Q: The target is a flavin reductase like domain-containing protein from Chloroflexota, possibly one domain of a longer chain. Its sequence is: MNADLFRSAWGNFATGVSLVTTTEQDGSVHGMTANGIASISLDPMLSMVSVAHNANSYSIIKNTGRFGINILTDQQRAIGEFYAKSNNEGENSPEAFFRLTENGTPFLEGSLSSIDCRVVSTHVEGDHTLFIGAVESIELGDGEPLLFFQGKWKTF
The binder is an 89-residue minibinder. Its starting sequence is: SEEEEAEEKAKRIEKIKKEVIEQAWDAVKGLDPEEVDDVILAIAIYDAVEEYAKDQKDFTNDDPQKIVREAFREVKRRRDELKEKARRR

Here is the predicted structure of the unmutated complex.
Amino acid sequence: MNADLFRSAWGNFATGVSLVTTTEQDGSVHGMTANGIASISLDPMLSMVSVAHNANSYSIIKNTGRFGINILTDQQRAIGEFYAKSNNEGENSPEAFFRLTENGTPFLEGSLSSIDCRVVSTHVEGDHTLFIGAVESIELGDGEPLLFFQGKWKTF
Amino acid sequence: SEEEEAEEKAKRIEKIKKEVIEQAWDAVKGLDPEEVDDVILAIAIYDAVEEYAKDQKDFTNDDPQKIVREAFREVKRRRDELKEKARRR
């Protein structure tokens, strides 16, 4: 059994794509493209993001204790591609504009939806940690979703 | 020329940064400085960036983020000075 077979099996589960965001101590936005997200509970409203321990985002989200889940539209593929890279030094970022919620969480303008989460628990699972977030605010947008299937970006 | 365009953009960024700082500071300076945390400062700065930077056709995400970092440093410095003055009383 190898990691490529595992990735291939999970690649057949088509997903949306999110940009997971948090505000760093210098005021800047940290972003991570992710599809390892889930709706967890309705009462209380809980969401989850799974973050690899070797990702830069792990220590950042652990320290901030907050994250936004920003579901991307099919017009935001460039944003998804940029924030999927672990090292994008020297590359021009795409046009991505953020607003902060009243809780200080960055919401991506133009997203299909954005969910403001406060970390309430974490669960170490192998080489990832599940961050469980209590939902504190939500914004809905318009558009069609960006999709990810078999390692490729897709649209309807 | 490209050199003239880069200089004009840099001057425009500097002007926008100054406007962002003053608008963000105006939004918070009348509040109790012990109640103005970093989140309140950041929200005021991002609101100002949206107002002053939203129509800049040659900006990427890096441009507003640089303005945010510099503005946040300055507004935070001003808030901390007010906190120190309030604590001496």
Where do the two meet?

A: Two binder helices and the loop between them cover the site. Helix 2 brings Ile43, Tyr46 and Glu50 to the target's Val29, Phe98, Leu100, Glu102 and Glu109. Helix 3 runs from Asn61 to Phe72, along the target's Ser93 to Phe97 loop and over its Gln25 to Val29 stretch. The verdicts that follow, like the structures, come from computed predictions about the interface; nobody has measured an affinity.

Q: The first step is Ile43→Gln, on helix 2. Ile43 packs against the target's Leu100 and Glu102. In which direction does the substitution push binding?

A: Downward, and by a large margin in the predictions. The model finds no bound arrangement it trusts, so there are no new contacts to read. A likely reason is that glutamine is polar where isoleucine offered Leu100 a greasy surface. The starting design remains the template.

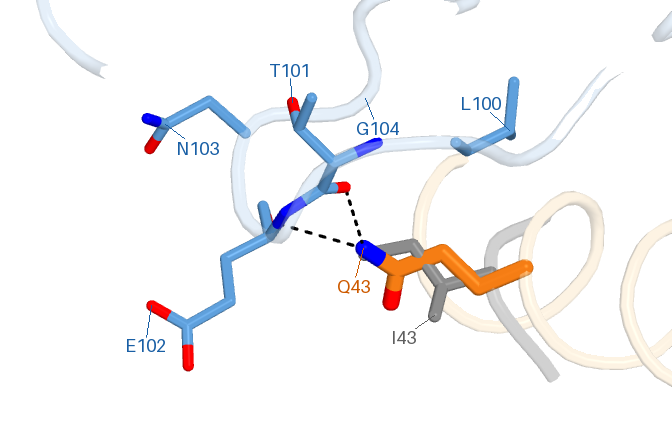
Ile43→Gln near the target's Leu100 and Glu102, with the old side chain in gray, the new one in orange and the target in blue. The close-ups each come from a single predicted structure, whose polar contacts are dashed; only those that persist from model to model count as bonds in the text.

Q: Next come Asp62→Ser and Arg69→Lys together, both on helix 3. Asp62 hydrogen-bonds to the target's Ser93 through both backbone and side chain, while Arg69 packs on the target's Asp26 and Ser28. Which direction does binding move?

A: Nowhere; it is predicted to stay about flat. Ser62 keeps only the backbone hydrogen bond. Lys69 still packs on Asp26 and Ser28 and now forms a salt bridge with Asp26, though the binder's Gln65 loses its packing on Ser28. Lysine keeps arginine's positive charge, which probably helps the pair break even. The template is unchanged.

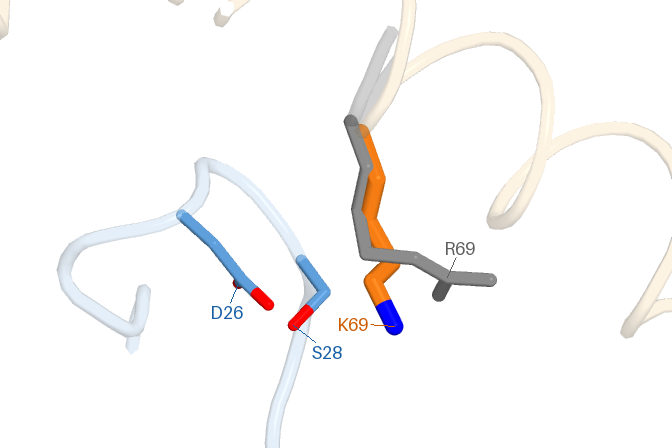
Arg69→Lys beside the target's Asp26 and Ser28.

Q: This step pairs Asp62→His with Phe72→Lys. Asp62 has the same two links to the target's Ser93, and Phe72, further along helix 3, packs on the target's Asp26 and Gly27. Would this variant bind the target less well than the template?

A: Yes, far less well, by prediction. The modelled complex is too uncertain to give contacts for either new residue. Lysine lacks the aromatic surface of Phe72, which may matter, but the two substitutions cannot be separated here. Neither is kept.

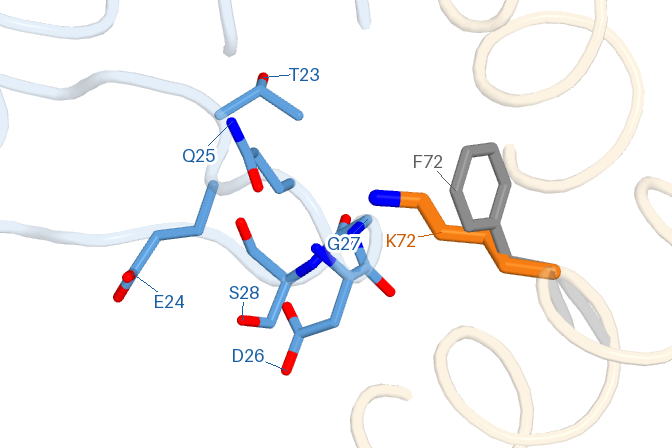
Phe72→Lys, laid onto the earlier design's pose, near the target's Asp26 and Gly27.

Q: Now Tyr46→Leu and Arg69→Asp. Tyr46, on helix 2, packs on the target's Val29, Phe98 and Leu100, and its side chain hydrogen-bonds to the backbone of Gly27. Arg69 packs on the target's Asp26 and Ser28. Is the double variant an upgrade or a downgrade?

A: A downgrade, and a large one in the predictions, with no dependable placement on the target. Leucine cannot make tyrosine's hydrogen bond, and an aspartate at 69 would put negative charge near the target's Asp26. Either could contribute; this step doesn't say which does. The template stands.

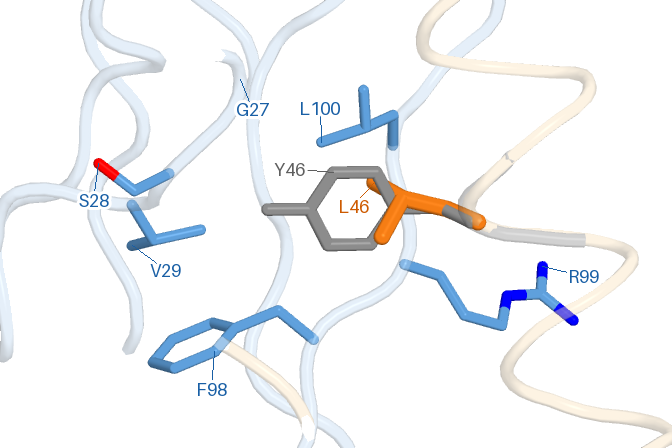
Tyr46→Leu, laid onto the earlier design's pose, near the target's Gly27, Val29, Phe98 and Leu100.

Q: Thr60→Ser is a small change in the loop just before helix 3. Thr60 only grazes the target's Ser93 and Pro94. Claim: this variant is a better binder than the template. Agree or disagree?

A: Disagree; it is predicted to be about equal. Ser60 grazes the same two residues. Nearby, the binder's Asn61 loses its packing on the target's Ala96, and Asp62 loses its side-chain hydrogen bond to Ser93. Serine keeps the hydroxyl and gives up only a methyl group, which fits so small an effect. The template does not change.

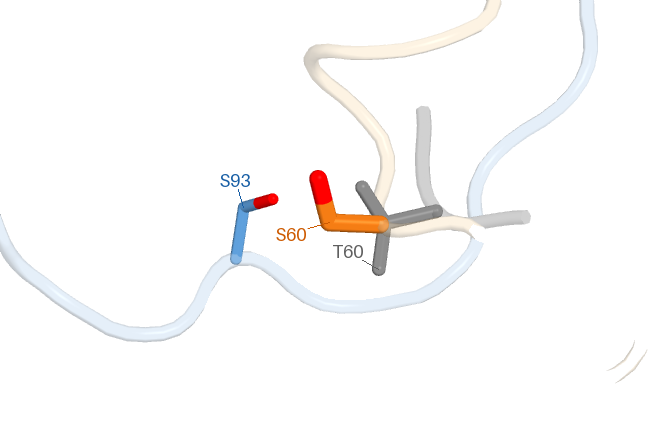
Thr60→Ser beside the target's Ser93.

Q: Phe72→Ser comes alone this time. In the template, Phe72 packs on the target's Asp26 and Gly27. Is the variant a stronger binder?

A: No, it is predicted to be much weaker, and the model cannot place it with confidence. Serine is small and polar, so the probable cost is the broad aromatic surface that covered this part of the target. Phe72 stays.

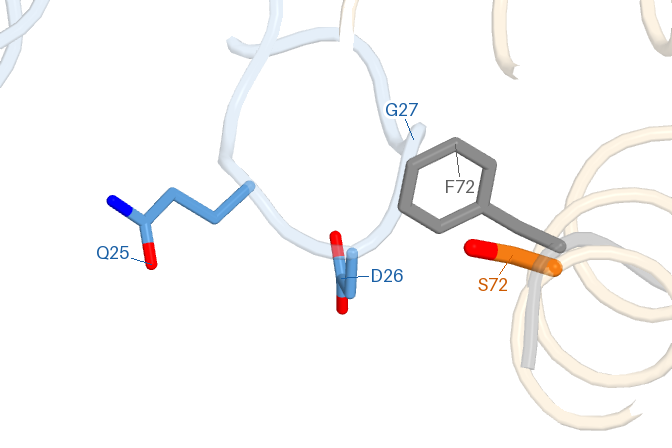
Phe72→Ser near the target's Gln25, Asp26 and Gly27.

Q: The next step joins Ala42→Leu, on helix 2, to Arg69→Phe, on helix 3. Ala42 makes only slight contact with the target's Leu100; Arg69 packs on Asp26 and Ser28. In which direction does the pair push binding?

A: Downward, with a large predicted loss and no trustworthy pose. Phenylalanine removes the positive charge next to the target's Asp26, a plausible cause, but the leucine arrived with it and the blame cannot be divided. Both are dropped.

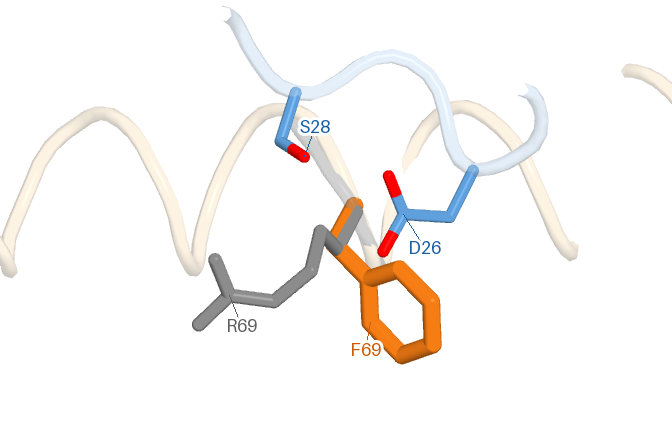
Arg69→Phe, laid onto the earlier design's pose, near the target's Asp26 and Ser28.

Q: Gln65→Lys is on helix 3. Gln65 packs on the target's Ser28 and Val29, and its side chain hydrogen-bonds to the backbone of Val29. Which direction does binding move?

A: Downward, far down in the predictions, and the complex is no longer modelled reliably. Lysine is longer and charged, and probably a poor replacement for a neutral amide beside Val29. Gln65 remains in the template.

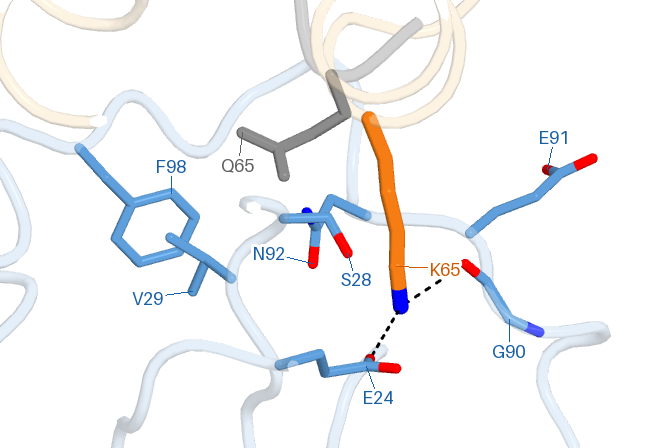
Gln65→Lys near the target's Ser28, Val29 and Phe98.

Q: Tyr46→Lys returns to helix 2. Tyr46 still packs on the target's Val29, Phe98 and Leu100 and bonds to the backbone of Gly27. Would this variant bind the target less well than the template?

A: Yes, much less well, as predicted, with the binding mode left unresolved. Lysine puts a charge among largely hydrophobic target residues and has no aromatic ring, the likely trouble. With this substitution made alone, position 46 itself proves sensitive. The tyrosine stays.

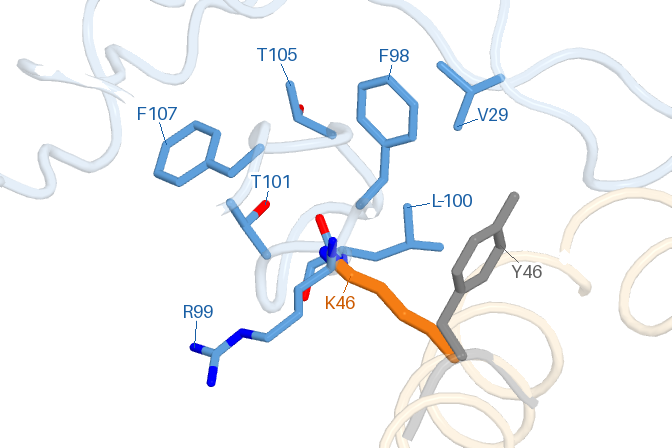
Tyr46→Lys, laid onto the earlier design's pose, near the target's Val29, Phe98 and Leu100.

Q: Val68→Leu adds a little bulk on helix 3, where Val68 packs on the target's Gly27. Is it an upgrade or a downgrade?

A: A downgrade, again a large one by prediction, and no firm pose emerges. Both residues are hydrophobic, so size or shape is the natural suspect: the larger leucine may not fit against Gly27. Valine is retained.

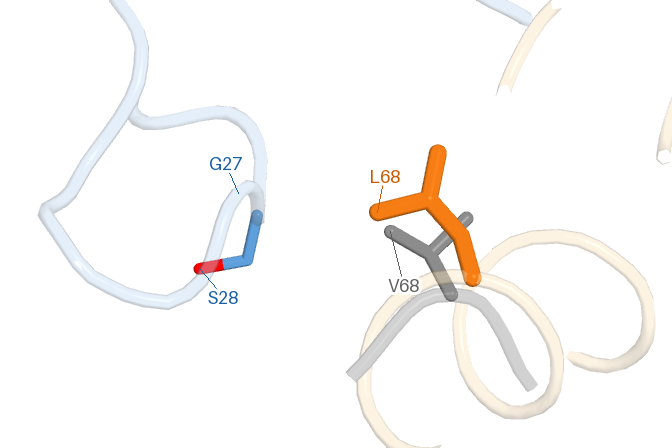
Val68→Leu near the target's Gly27 and Ser28.

Q: Asn61→Gln and Gln65→Asn are made together. Asn61 hydrogen-bonds to the target's Tyr83, bonds through its backbone to Ser93 and Pro94, and packs on Ala96. Gln65 packs on Ser28 and Val29 and bonds to the backbone of Val29. Claim: this variant is a better binder than the template. Agree or disagree?

A: Disagree; it is predicted to bind worse, though this time the pose can be read. Gln61 packs only on the target's Phe82, and Asn65 only on Ser28. The binder's Tyr46 gains a hydrogen bond to the backbone of Val29, but Asp62, Pro64 and Arg69 each lose a contact. Asparagine's shorter side chain may no longer reach Val29, though the two changes can't be judged separately. The template holds.

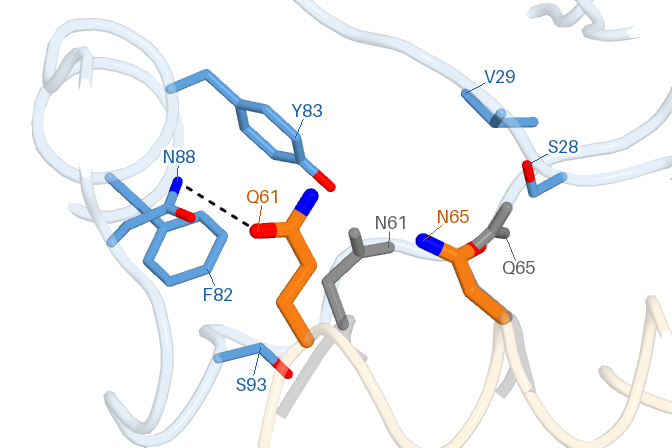
Asn61→Gln and Gln65→Asn, with the old binder laid onto the new pose, near the target's Ser28, Val29, Phe82, Tyr83 and Ser93.

Q: Gln65→Ile swaps that amide for a hydrophobic side chain. Gln65 has the same contacts with the target's Ser28 and Val29 as before. Is the variant a stronger binder?

A: No, it is predicted to be far weaker, without a convincing bound pose. Isoleucine cannot replace the side-chain hydrogen bond to the backbone of Val29, which is the probable loss. Gln65 is kept.

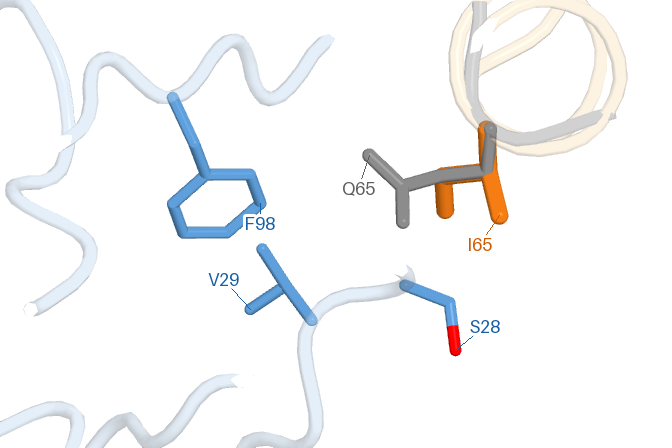
Gln65→Ile, laid onto the earlier design's pose, near the target's Ser28, Val29 and Phe98.

Q: Asn61→Ala trims the residue that opens helix 3. Asn61 reaches the target's Tyr83 with a hydrogen bond, links to Ser93 and Pro94 through its backbone, and packs on Ala96. In which direction does this push binding?

A: Upward, in the predictions. Ala61 keeps the backbone bond with the target's Pro94 and the packing on Ala96, but loses the bonds to Tyr83 and Ser93. Contacts alone don't explain a gain; perhaps the polar side chain was simply not needed here. Ala61 joins the template.

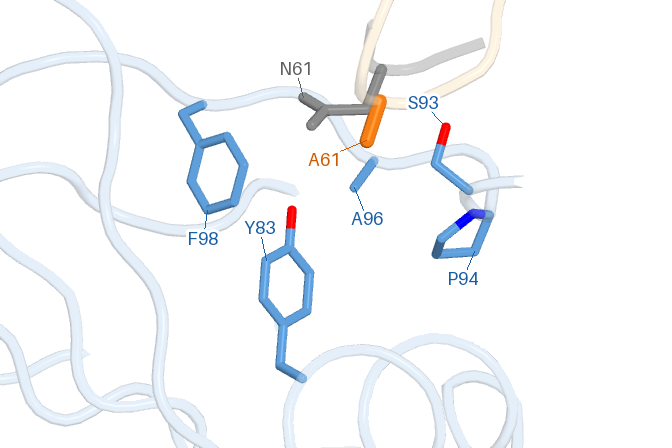
Asn61→Ala near the target's Tyr83, Ser93, Pro94 and Ala96.

Q: On the Ala61 template, Lys54→Val and Phe59→Asn both alter the loop between the helices. Lys54 lightly touches the target's Phe97 and Glu109, and Phe59 lightly touches Glu95 and Phe97. Which direction does binding move?

A: Downward, by prediction. Neither new residue holds a lasting contact with the target. The binder's Glu50 and Ala53 gain packing, on Glu109 and Phe97, but Thr60 loses its hydrogen bond and packing on Ser93, and Ala61 its backbone bond with Pro94. Losing lysine's charge and phenylalanine's aromatic surface may both count; the pair leaves that open. The Ala61 design remains the template.

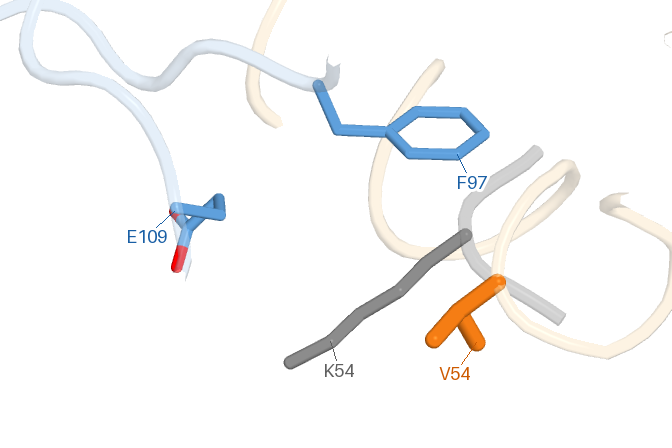
Lys54→Val near the target's Phe97 and Glu109.

Q: Glu50→Tyr is on helix 2, where Glu50 sits close to the target's Glu109, two negative charges together. Would this variant bind the target less well than the template?

A: No, it is predicted to bind better. Tyr50 packs on the target's Phe97, Arg99 and Glu109, and the binder's Asp47 gains a salt bridge with Arg99. Removing a like-charge clash while adding an aromatic surface is a reasonable explanation. The template now carries Ala61 and Tyr50.

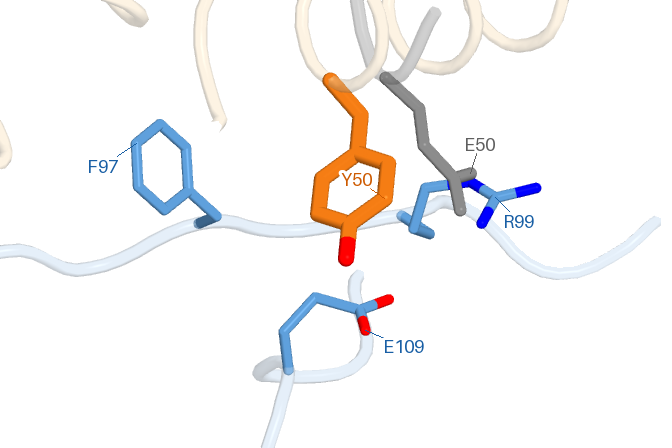
Glu50→Tyr near the target's Phe97, Arg99 and Glu109.

Q: Lys54→Val is tried by itself on this template, where Lys54 just brushes the target's Phe97. Is it an upgrade or a downgrade?

A: A downgrade, by prediction. Val54 has no steady contact, the binder's Tyr50 loses its packing on Phe97, and Thr60 loses its hydrogen bond and packing on Ser93. Lysine touched so little that its own contacts hardly explain the drop; its charge may matter. Lys54 stays.

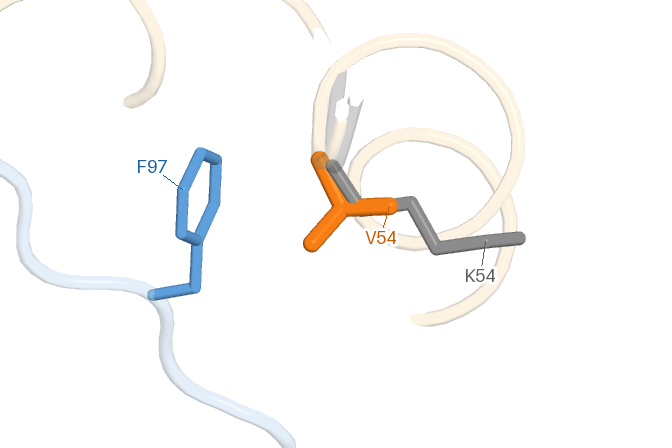
Lys54→Val near the target's Phe97.

Q: Gln65→Phe puts an aromatic ring where Gln65 packs on the target's Val29 and hydrogen-bonds to its backbone. Claim: this variant is a better binder than the template. Agree or disagree?

A: Disagree; it is predicted to bind far worse, and the model commits to no pose. Phenylalanine is bulkier and cannot make glutamine's side-chain hydrogen bond, so either may be the cause. The template is unchanged.

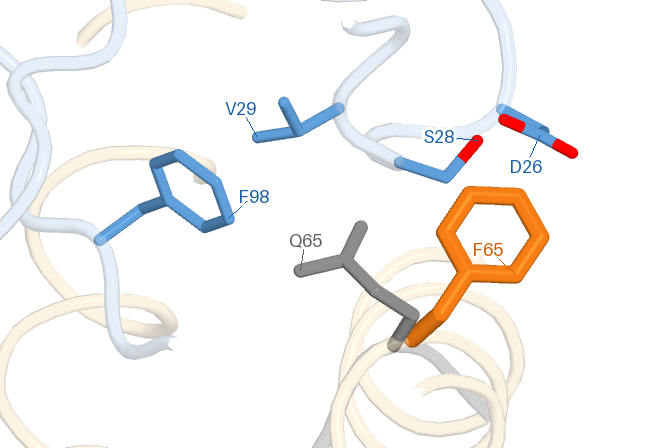
Gln65→Phe, laid onto the earlier design's pose, near the target's Ser28, Val29 and Phe98.

Q: Ala42→Leu now comes with Pro64→Ala. Ala42 has a faint contact with the target's Leu100, and Pro64, on helix 3, packs on Phe97. Is the double variant a stronger binder than the template?

A: Yes, stronger, by prediction. Leu42 packs on the target's Gly27, while Ala64 has no steady contact. Elsewhere the binder's Val39 reaches Gly104, Phe59 packs on Phe97, and Asp62 regains a backbone bond to Ser93. In exchange, Ile43 loses Leu100, Tyr46 loses its packing on Gly27, and Ala61 loses a backbone bond to Ser93. Leucine's added hydrophobic surface may help, but the pair shares the credit. Both are carried forward.

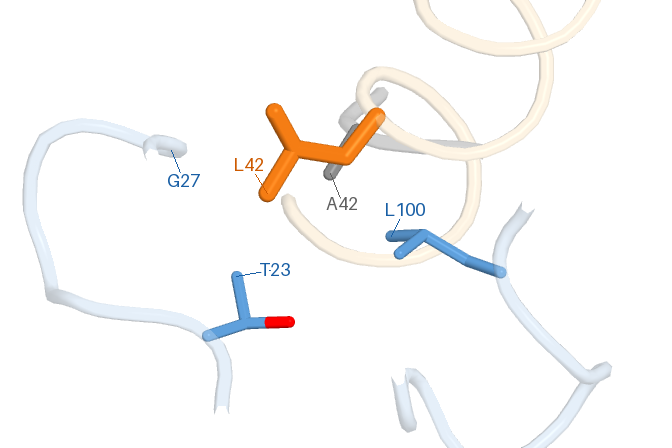
Ala42→Leu near the target's Thr23, Gly27 and Leu100.

Q: Which design finishes as the best?

A: The one from that step, with Ala42→Leu, Glu50→Tyr, Asn61→Ala and Pro64→Ala. It is predicted to be far better than the start, with a confident modelled interface. Its sequence is: SEEEEAEEKAKRIEKIKKEVIEQAWDAVKGLDPEEVDDVILLIAIYDAVYEYAKDQKDFTADDAQKIVREAFREVKRRRDELKEKARRR

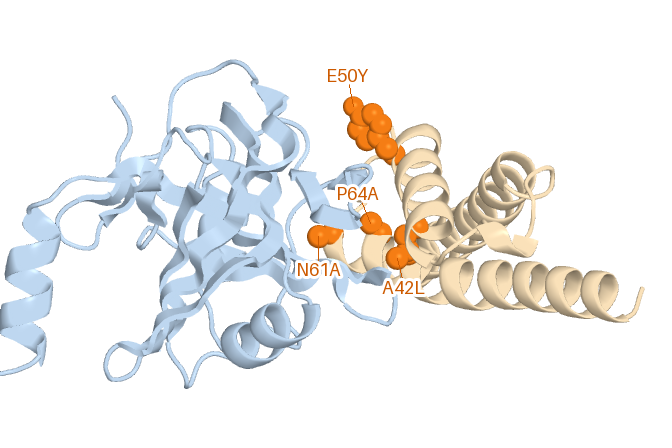
The whole final complex, with the target in pale blue, the binder in pale orange and the side chains that differ from the start as orange spheres.

Q: So what does this target want from a binder?

A: On helix 2, the predictions favor a hydrophobic residue at 43 and tyrosine at 46, which packs on the target's Val29, Phe98 and Leu100 and bonds to the backbones of Gly27 and Val29. They also favor tyrosine at 50, over Phe97, Arg99 and Glu109, rather than a glutamate facing Glu109. Leucine at 42 looks useful, but it was favored only alongside Pro64→Ala.

On helix 3, position 65 wants glutamine: lysine, isoleucine and phenylalanine all fail badly there, and asparagine came out worse in a pair. Position 68 wants valine rather than leucine, and 72 wants phenylalanine, not serine. Alanine serves better than asparagine at 61. At 69 a positive charge suits the target's Asp26: lysine broke about even, while aspartate and phenylalanine appeared only in failing pairs.

In the loop, Lys54 is worth keeping despite its slight contact, and Thr60 can bond to Ser93, though serine there does about as well. Above all, avoid polar or charged replacements at the hydrophobic and aromatic positions 43, 46 and 72, and extra bulk at 68.